# Recognising a Phosphopantetheinyl Transferase with a Nanobody

A surface that mixes exposed hydrocarbon with charge poses a double problem: a partner must cover the nonpolar side chains without stranding polar groups away from water. The site considered here, on the 4-phosphopantetheinyl transferase of Janthinobacterium, was of this kind. Its helices presented leucines and aromatic rings among charged residues, next to a partly polar loop.

Target sequence: MQIPEAQEIALWQVDLDDSRLDAFAASLNRLENDKADRFRSLALQTRYRRSQGVLRQILSDYLEVPPAAVAFRHGAFGKPSLAGHALHFNLSHSGDAMLLAVARHAVGVDVEQCAETPLDLDPLLDLLCHADERAAMAALAPDQRRQRFYQLWTRKEAYLKALGTGLSVDCRLLSFAPVDTGLWRVRHEGTPATIPYYCRDLPHGDAASYAAVCSQQPAAPLSLRCLSAADSPRG

Starting nanobody (VHH) sequence: EVQLVESGGGLVQPGGSLTLSCAASGFTFESYNLAWYRQAPGKKRELVAFINPGGPTNYMDSVKGRFTISRDNAKNSVYLQMNSLRAEDTAVYYCAAFSLKELFFSWGQGTLVTVSS

This is the structural model for those sequences.
């Protein structure tokens, strides 16, 4: 599989509600299987095994190695990366929705399904939102406020994953300046000036889902990819 | 299942001190953010302090320098040390646990703190 162009982000969308994906789990190592066993329900264990197996398959195609031979490095801060390779990736899944971003540069991605019975958002706004964001949301109707919260939360998560440091960040110090429709420059208060990060809101096929991608490439071309049912694991 | 049980509330004079405790069960305590909220009569519940899994803390401006949040992962407990108490600190105090990634949030039952002469 051809690696992305220098500025490109390859974005893979996968529906984990597909039992054929179970075949990809054969490539998981003992640490991954042990982690899967620690999830509290069979549904969560199954989703983890499917997502991790698909991750190994997609990366193996880029690296031209068997899926089981994909080598991950886990830094002190927890974000996995490819050992001995310049290709970057980041995975997110929520419910049955999975997103995988692959690029030649640091990238973060987040997808979140909105709960059908919404939690009281007010406590979460206090913990997660910049004062300006809270003020703006106070003027919105309840449904619009919930939508804005999920949009902000996915952007913040994508940014933190693009940083890849694993450091606990006070999300109230994060805010977003508009650059273009659905494109935001990250403002991170209390951080030395660096090359800016940008978040892009991603289309999702479900009104109850929200997604974002973050990188230092504000005009990054996004190439949308789907894993077909004909893509079976290769040893 | 997640359970949070607050204790340590009571009546205290202005300028006094009080330590609130919250015992937690039913989740991987060390992996969650923990917080104290309060609700004064006729007001909305508001954030007082929170502590991340790695230890960083944040406080509302009116309690900075007077209140200290801490956690003991071995005892599955979170604490709020309250010093230099004022009448305005009178409220029901709630312990909370949450996960940013799971959009999970759970409350305790609350403990009443009354600051009065």
């Amino acid at each position: 599989m051809q690696i992305p162009e220098a500025q490109e982000i390859a974005l893979w969308q996968v529906d984990l509600d597909d039992s054929r994906l179970d075949a990809f789990a054969a490539s998981l190592n003992r640490l991954e299987n042990d982690k899967a066993d620690r999830f509290r329900s069979l549904a969560l264990q199954t989703r983890y095994r499917r997502s991790q197996g698909v991750l190994r398959q997609i990366l193996s195609d880029y690296l031209e190695v068997p899926p089981a031979a994909v080598a991950f490095r886990h830094g002190a801060f927890g974000k996995p990366s490819l050992a001995g390779h310049a290709l970057h990736f980041n995975l997110s899944h929520s419910g049955d929705a999975m997103l995988l971003a692959v690029a030649r540069h640091a990238v973060g991605v987040d997808v979140e399904q909105c709960a059908e019975t919404p939690l009281d958002l007010d406590p979460l706004l206090d913990l997660l939102c910049h004062a300006d964001e809270r003020a703006a949301m106070a003027a919105l109707a309840p449904d619009q406020r919930r939508q804005r919260f999920y949009q902000l939360w996915t952007r913040k998560e994508a940014y933190l994953k693009a940083l890849g440091t694993g450091l606990s960040v006070d999300c109230r110090l994060l805010s977003f300046a508009p650059v273009d429709t659905g494109l935001w420059r990250v403002r991170h208060e209390g951080t030395p000036a660096t090359i800016p990060y940008y978040c892009r809101d991603l289309p999702h096929g479900d009104a109850a889902s929200y997604a974002a991608v973050c990188s230092q490439q504000p005009a990054a071309p996004l190439s949308l990819r789907c894993l077909s049912a004909a893509d079976s694991p290769r040893g | 299942e997640v359970q949070l049980v607050e204790s340590g509330g009571g009546l205290v004079q202005p300028g006094g001190s009080l330590t609130l405790s919250c015992a937690a069960s039913g989740f991987t305590f060390e992996s969650y953010n923990l917080a104290w909220y309060r609700q004064a009569p006729g007001k909305k519940r508001e954030l007082v302090a929170f502590i991340n899994p790695g230890g960083p803390t944040n406080y509302m401006d009116s309690v900075k320098g007077r209140f200290t949040i801490s956690r003991d992962n071995a005892k599955n407990s979170v604490y709020l040390q309250m010093n230099s108490l004022r009448a305005e600190d009178t409220a029901v105090y709630y312990c909370a646990a949450f996960s940013l990634k799971e959009l999970f949030f759970s409350w305790g039952q609350g403990t009443l703190v009354t600051v009065s002469s």

Every complex described was a computed model, so the binding outcomes were predictions rather than measurements. Residues are numbered sequentially along each chain, not by an antibody convention.

At the outset, the binder's Y37, L47, F50 and F98 gathered around target L127, while its Y37, F105 and W107 covered target P123. Binder P56 and N58, in CDR2, met the target loop at S168 and D170. This sequence served as the first working design, the best so far against which a mutant was judged.

## 1. N to G at position 58

Changing N to G at position 58 left predicted binding about the same. The asparagine had hydrogen-bonded to target D170, which glycine has no side chain to do. The mutant could not be placed reliably, so its contacts offered no explanation, and N58 was retained.

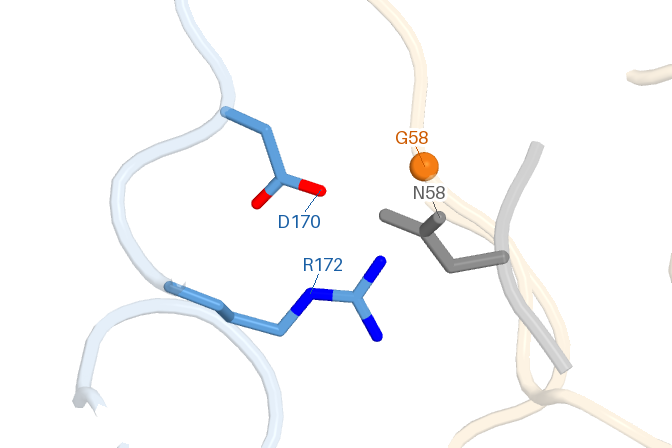
N to G at position 58, with the old side chain in gray, the new residue in orange and target D170 and R172 in blue. Dashes in these pictures mark polar contacts in a single prediction; the discussion ignores those that don't recur across predictions.

## 2. N to D at position 58

With N to D at position 58, the modelled interaction got weaker. Aspartate replaced an amide able to donate a hydrogen bond to target D170 with a like charge. Repulsion was a plausible cause, especially as glycine had been tolerated, but no dependable structure confirmed it. The mutation was dropped.

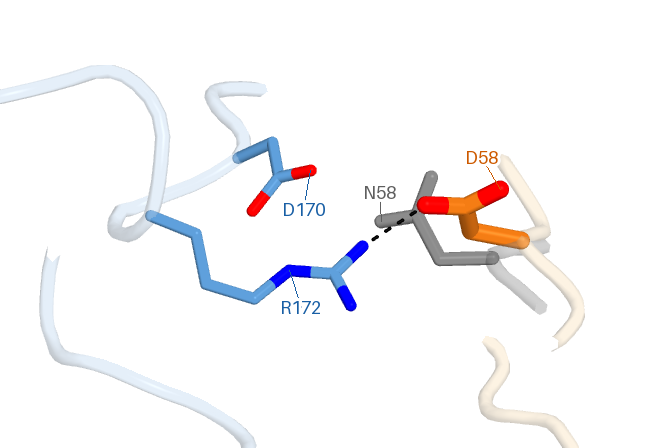
N to D at position 58, with target D170 and R172.

## 3. F to Y at position 50

The mutation of F to Y at position 50, in CDR2, was neutral in silico. The ring stayed against target L127 and its new hydroxyl hydrogen-bonded to target D170, but binder Y37 lost contact with that leucine. Gain and loss may have cancelled, and F50 stayed.

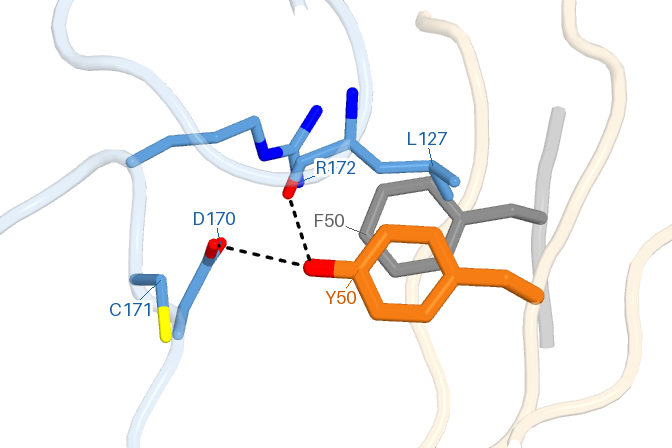
F to Y at position 50, with target L127, D170, C171 and R172.

## 4. L to R at position 100

Mutating L to R at position 100, in CDR3, gave a better predicted binder. Leucine had rested on target L128. Arginine instead lay against target W153, formed a salt bridge with E157 and hydrogen-bonded to the backbone of G166. Its long, cation-tipped chain probably suited a region where an aromatic ring adjoined an acid.

The binder also shifted: its N58 gained a hydrogen bond to target R172, its F98 reached target L128, and its K101 no longer sat near the like charge of target K161. Any of these may have contributed. The mutant became the working design.

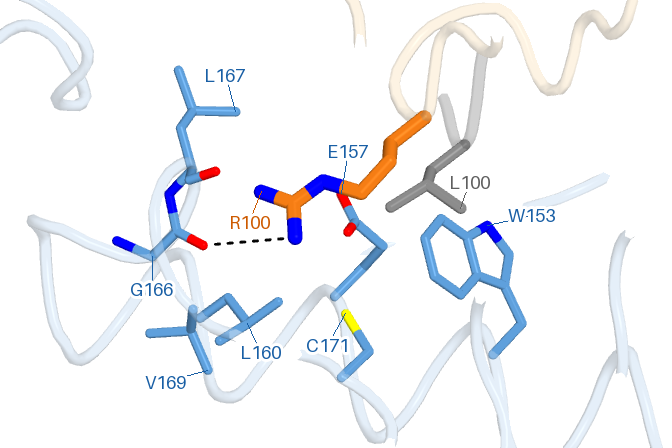
L to R at position 100, with target residues including W153, E157 and G166.

## 5. Mutations at positions 35, 50, 98 and 102

This mutant combined A to V at position 35, F to R at position 50, F to I at position 98 and E to D at position 102. It underperformed severely in silico and was discarded.

In the working design, binder F50 had covered target L127 and D170, and binder F98 had nestled among target L124, L127, L128 and W153. In CDR1, A35 had grazed target L127, and in CDR3, E102 had formed a salt bridge with target R40. Removing both rings may have undermined the nonpolar centre of the interface, but the mutant's placement was uncertain and no single mutation could be blamed.

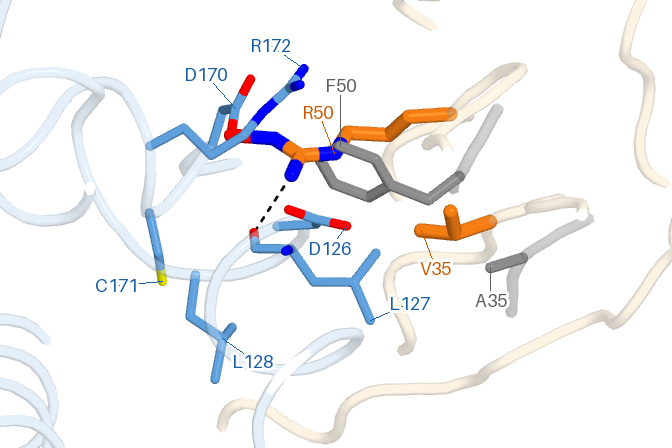
F to R at position 50 and A to V at position 35, with target residues including L127, D170 and R172.

## 6. P to Y at position 56

Changing P to Y at position 56 had no clear predicted effect. Proline had touched target S168, whereas tyrosine leaned on target D170 and hydrogen-bonded to it. Binder P53 also gained contact with target L167. Exposed hydrogen bonds compete with water, which may have limited the benefit, and P56 was kept.

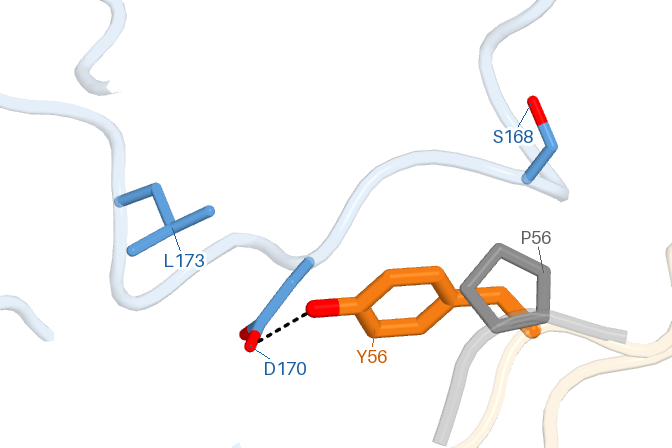
P to Y at position 56, with target S168, D170 and L173.

## 7. P to L at position 56

With P to L at position 56, the modelled interaction was essentially unchanged. Leucine extended proline's contact with target S168 to V169 and D170. Covering more of this loop apparently brought little by itself, and the mutation was not adopted.

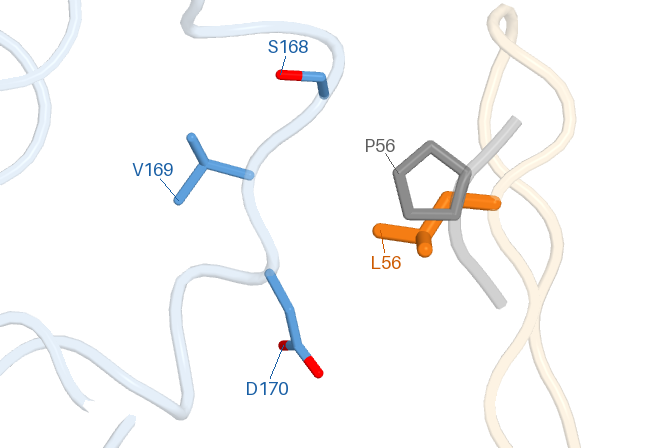
P to L at position 56, with target S168, V169 and D170.

## 8. F to T at position 50

A mutant carrying F to T at position 50 was expected to bind about as well as the working design. The ring had lain against target L127 and D170, while the small threonine only brushed target L127 and R172. This tolerance suggested that an aromatic residue was not essential here, although F50 remained.

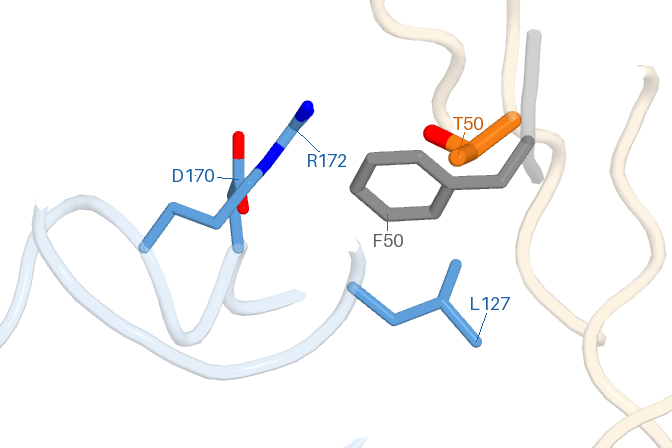
F to T at position 50, with target L127, D170 and R172.

## 9. Mutations at positions 53, 54, 98 and 100

Here P to A at position 53 and G to K at position 54 accompanied F to L at position 98 and R to A at position 100. The predicted effect was strongly negative, and none was carried forward.

In CDR2, P53 had only skimmed target L167, and G54 had lacked a consistent partner. The CDR3 mutations removed more: the ring lodged among the target's leucines, and the arginine that engaged target W153, E157 and G166. These losses seemed the likelier cause, though neither was isolated and the mutant yielded no trustworthy structure.

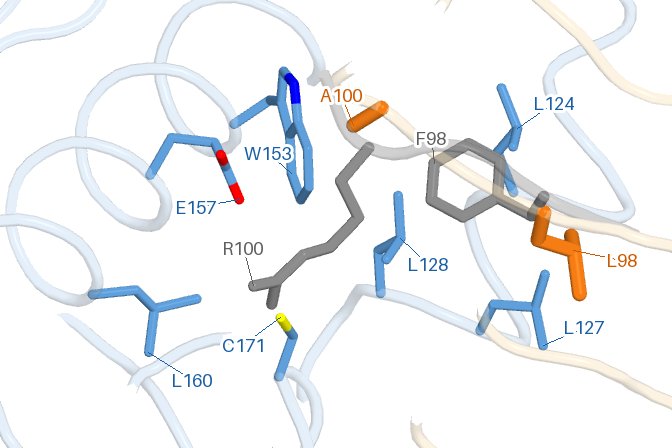
R to A at position 100 and F to L at position 98, laid onto the earlier design's pose, with target residues including L127, W153 and E157.

## 10. F to L at position 105

On mutation of F to L at position 105, in CDR3, the modelled interaction got stronger. Phenylalanine had contacted target P123, L124 and L127; leucine kept P123 and L124. A smaller nonpolar group may have fitted the helix more easily, although the contacts alone did not explain the gain. L105 joined R100 in the working design.

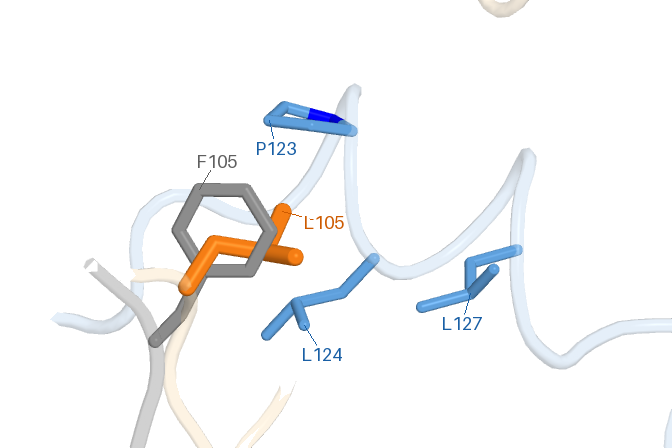
F to L at position 105, with target P123, L124 and L127.

## 11. N to G at position 58

Made in this new background, N to G at position 58 outperformed the working design in silico. The hydrogen bond to target D170 disappeared, leaving glycine in marginal contact with target R172. Extra room or backbone freedom might have helped, but the same mutation had been neutral at the start, so any such benefit depended on context. G58 was carried forward.

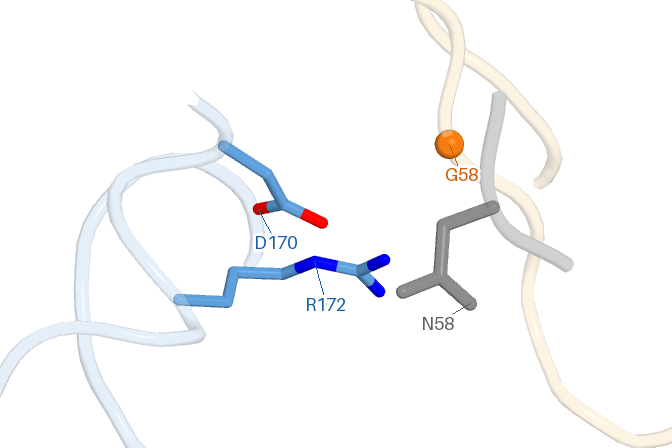
N to G at position 58, with target D170 and R172.

## 12. F to Y at position 50

Repeating F to Y at position 50 made little difference to predicted binding. Tyrosine preserved the ring's contacts with target L127, D170 and R172 and added hydrogen bonds to the charged pair. These perhaps only repaid the cost of displacing water. The working design kept F50.

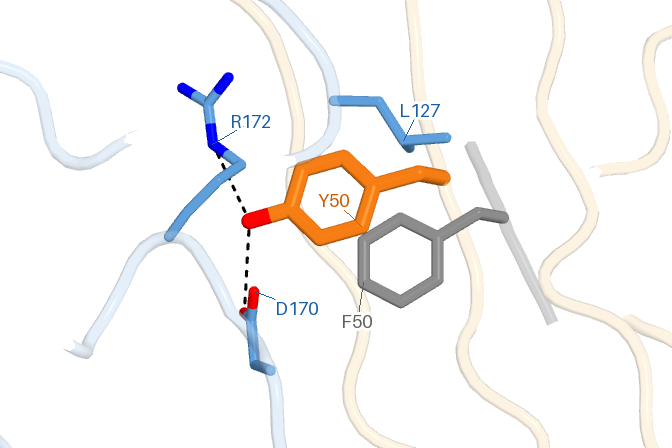
F to Y at position 50, with target L127, D170 and R172.

## 13. P to Y at position 56

The mutant with P to Y at position 56 came out about level with the working design in silico. Tyrosine maintained the contact with target S168 and also reached D170, forming a hydrogen bond. As before, bonding to this aspartate brought no evident advantage, and proline stayed.

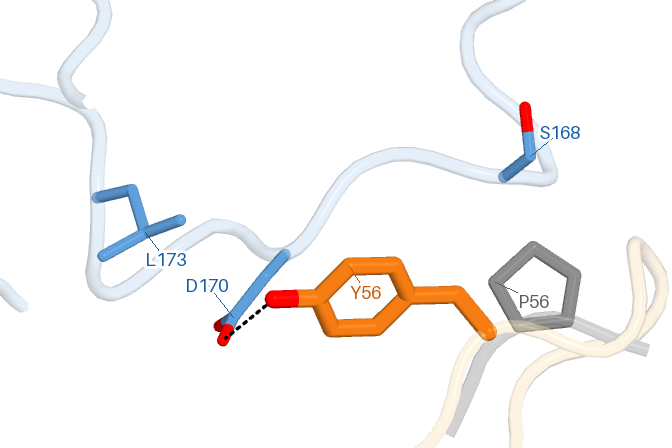
P to Y at position 56, with target S168, D170 and L173.

## 14. L to F at position 105

Reverting L to F at position 105 produced a far poorer predicted binder. Both side chains touched target P123 and L124, so the contacts did not account for so large a loss. The direction agreed with mutant 10, and L105 was retained.

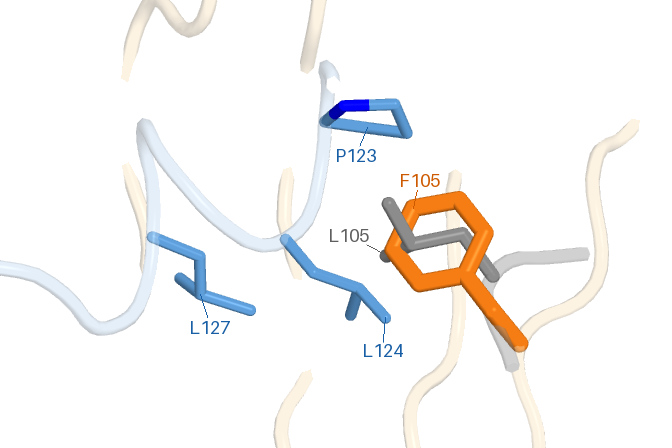
L to F at position 105, with target P123, L124 and L127.

## 15. Mutations at positions 32, 52, 56 and 105

This mutant carried Y to R at position 32, N to Y at position 52, P to Y at position 56 and L to F at position 105. It was expected to be a stronger binder and became the working design.

Position 32, in CDR1, had no persistent target contact before or after. In CDR2, Y52 preserved asparagine's hydrogen bond to the backbone of target V169 and added contact with S168, while Y56 extended from target S168 to D170. Binder F105 reached target L127 as well as P123 and L124. Elsewhere, binder Y59 gained a backbone hydrogen bond to target R172, while binder F50 and F98 lost touch with target R172 and W153, respectively.

Alone, Y56 had been neutral and F105 strongly unfavourable. The tyrosines may have reseated the binder so that phenylalanine fitted, but the credit belonged to the combination.

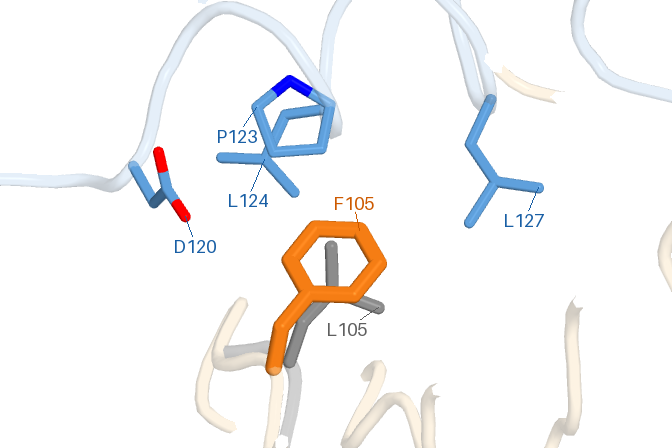
L to F at position 105, with target D120, P123, L124 and L127.

## What the predictions favoured

Mutant 15 was the best design overall, a far better predicted binder than the starting nanobody, with a confidently modelled interface.

Final sequence: EVQLVESGGGLVQPGGSLTLSCAASGFTFESRNLAWYRQAPGKKRELVAFIYPGGYTGYMDSVKGRFTISRDNAKNSVYLQMNSLRAEDTAVYYCAAFSRKELFFSWGQGTLVTVSS

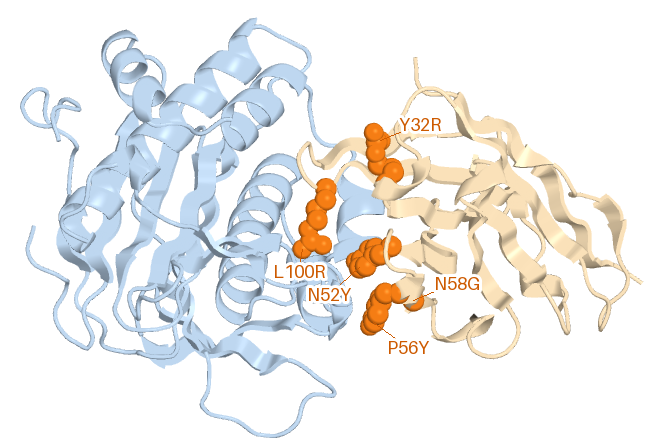
The final complex, with the target in pale blue, the binder in pale orange and side chains that differ from the start as orange spheres.

The predictions favoured nonpolar cover for target P123, L124, L127 and L128, supplied by binder Y37, L47, F50, F98, L103, F105 and W107. Beside this patch, they preferred arginine to leucine at binder position 100, where it met target W153 and paired with E157. Binder position 105 was sensitive to context: leucine prevailed in single mutations, yet phenylalanine served alongside R32, Y52 and Y56.

Along the target's S168 to R172 stretch, the favoured binder combined those tyrosines with G58 and hydrogen bonds involving backbone atoms. Extra side-chain hydrogen bonds to target D170 earned little. The predictions argued against aspartate at binder position 58, and against combinations that removed F98 together with F50 or R100.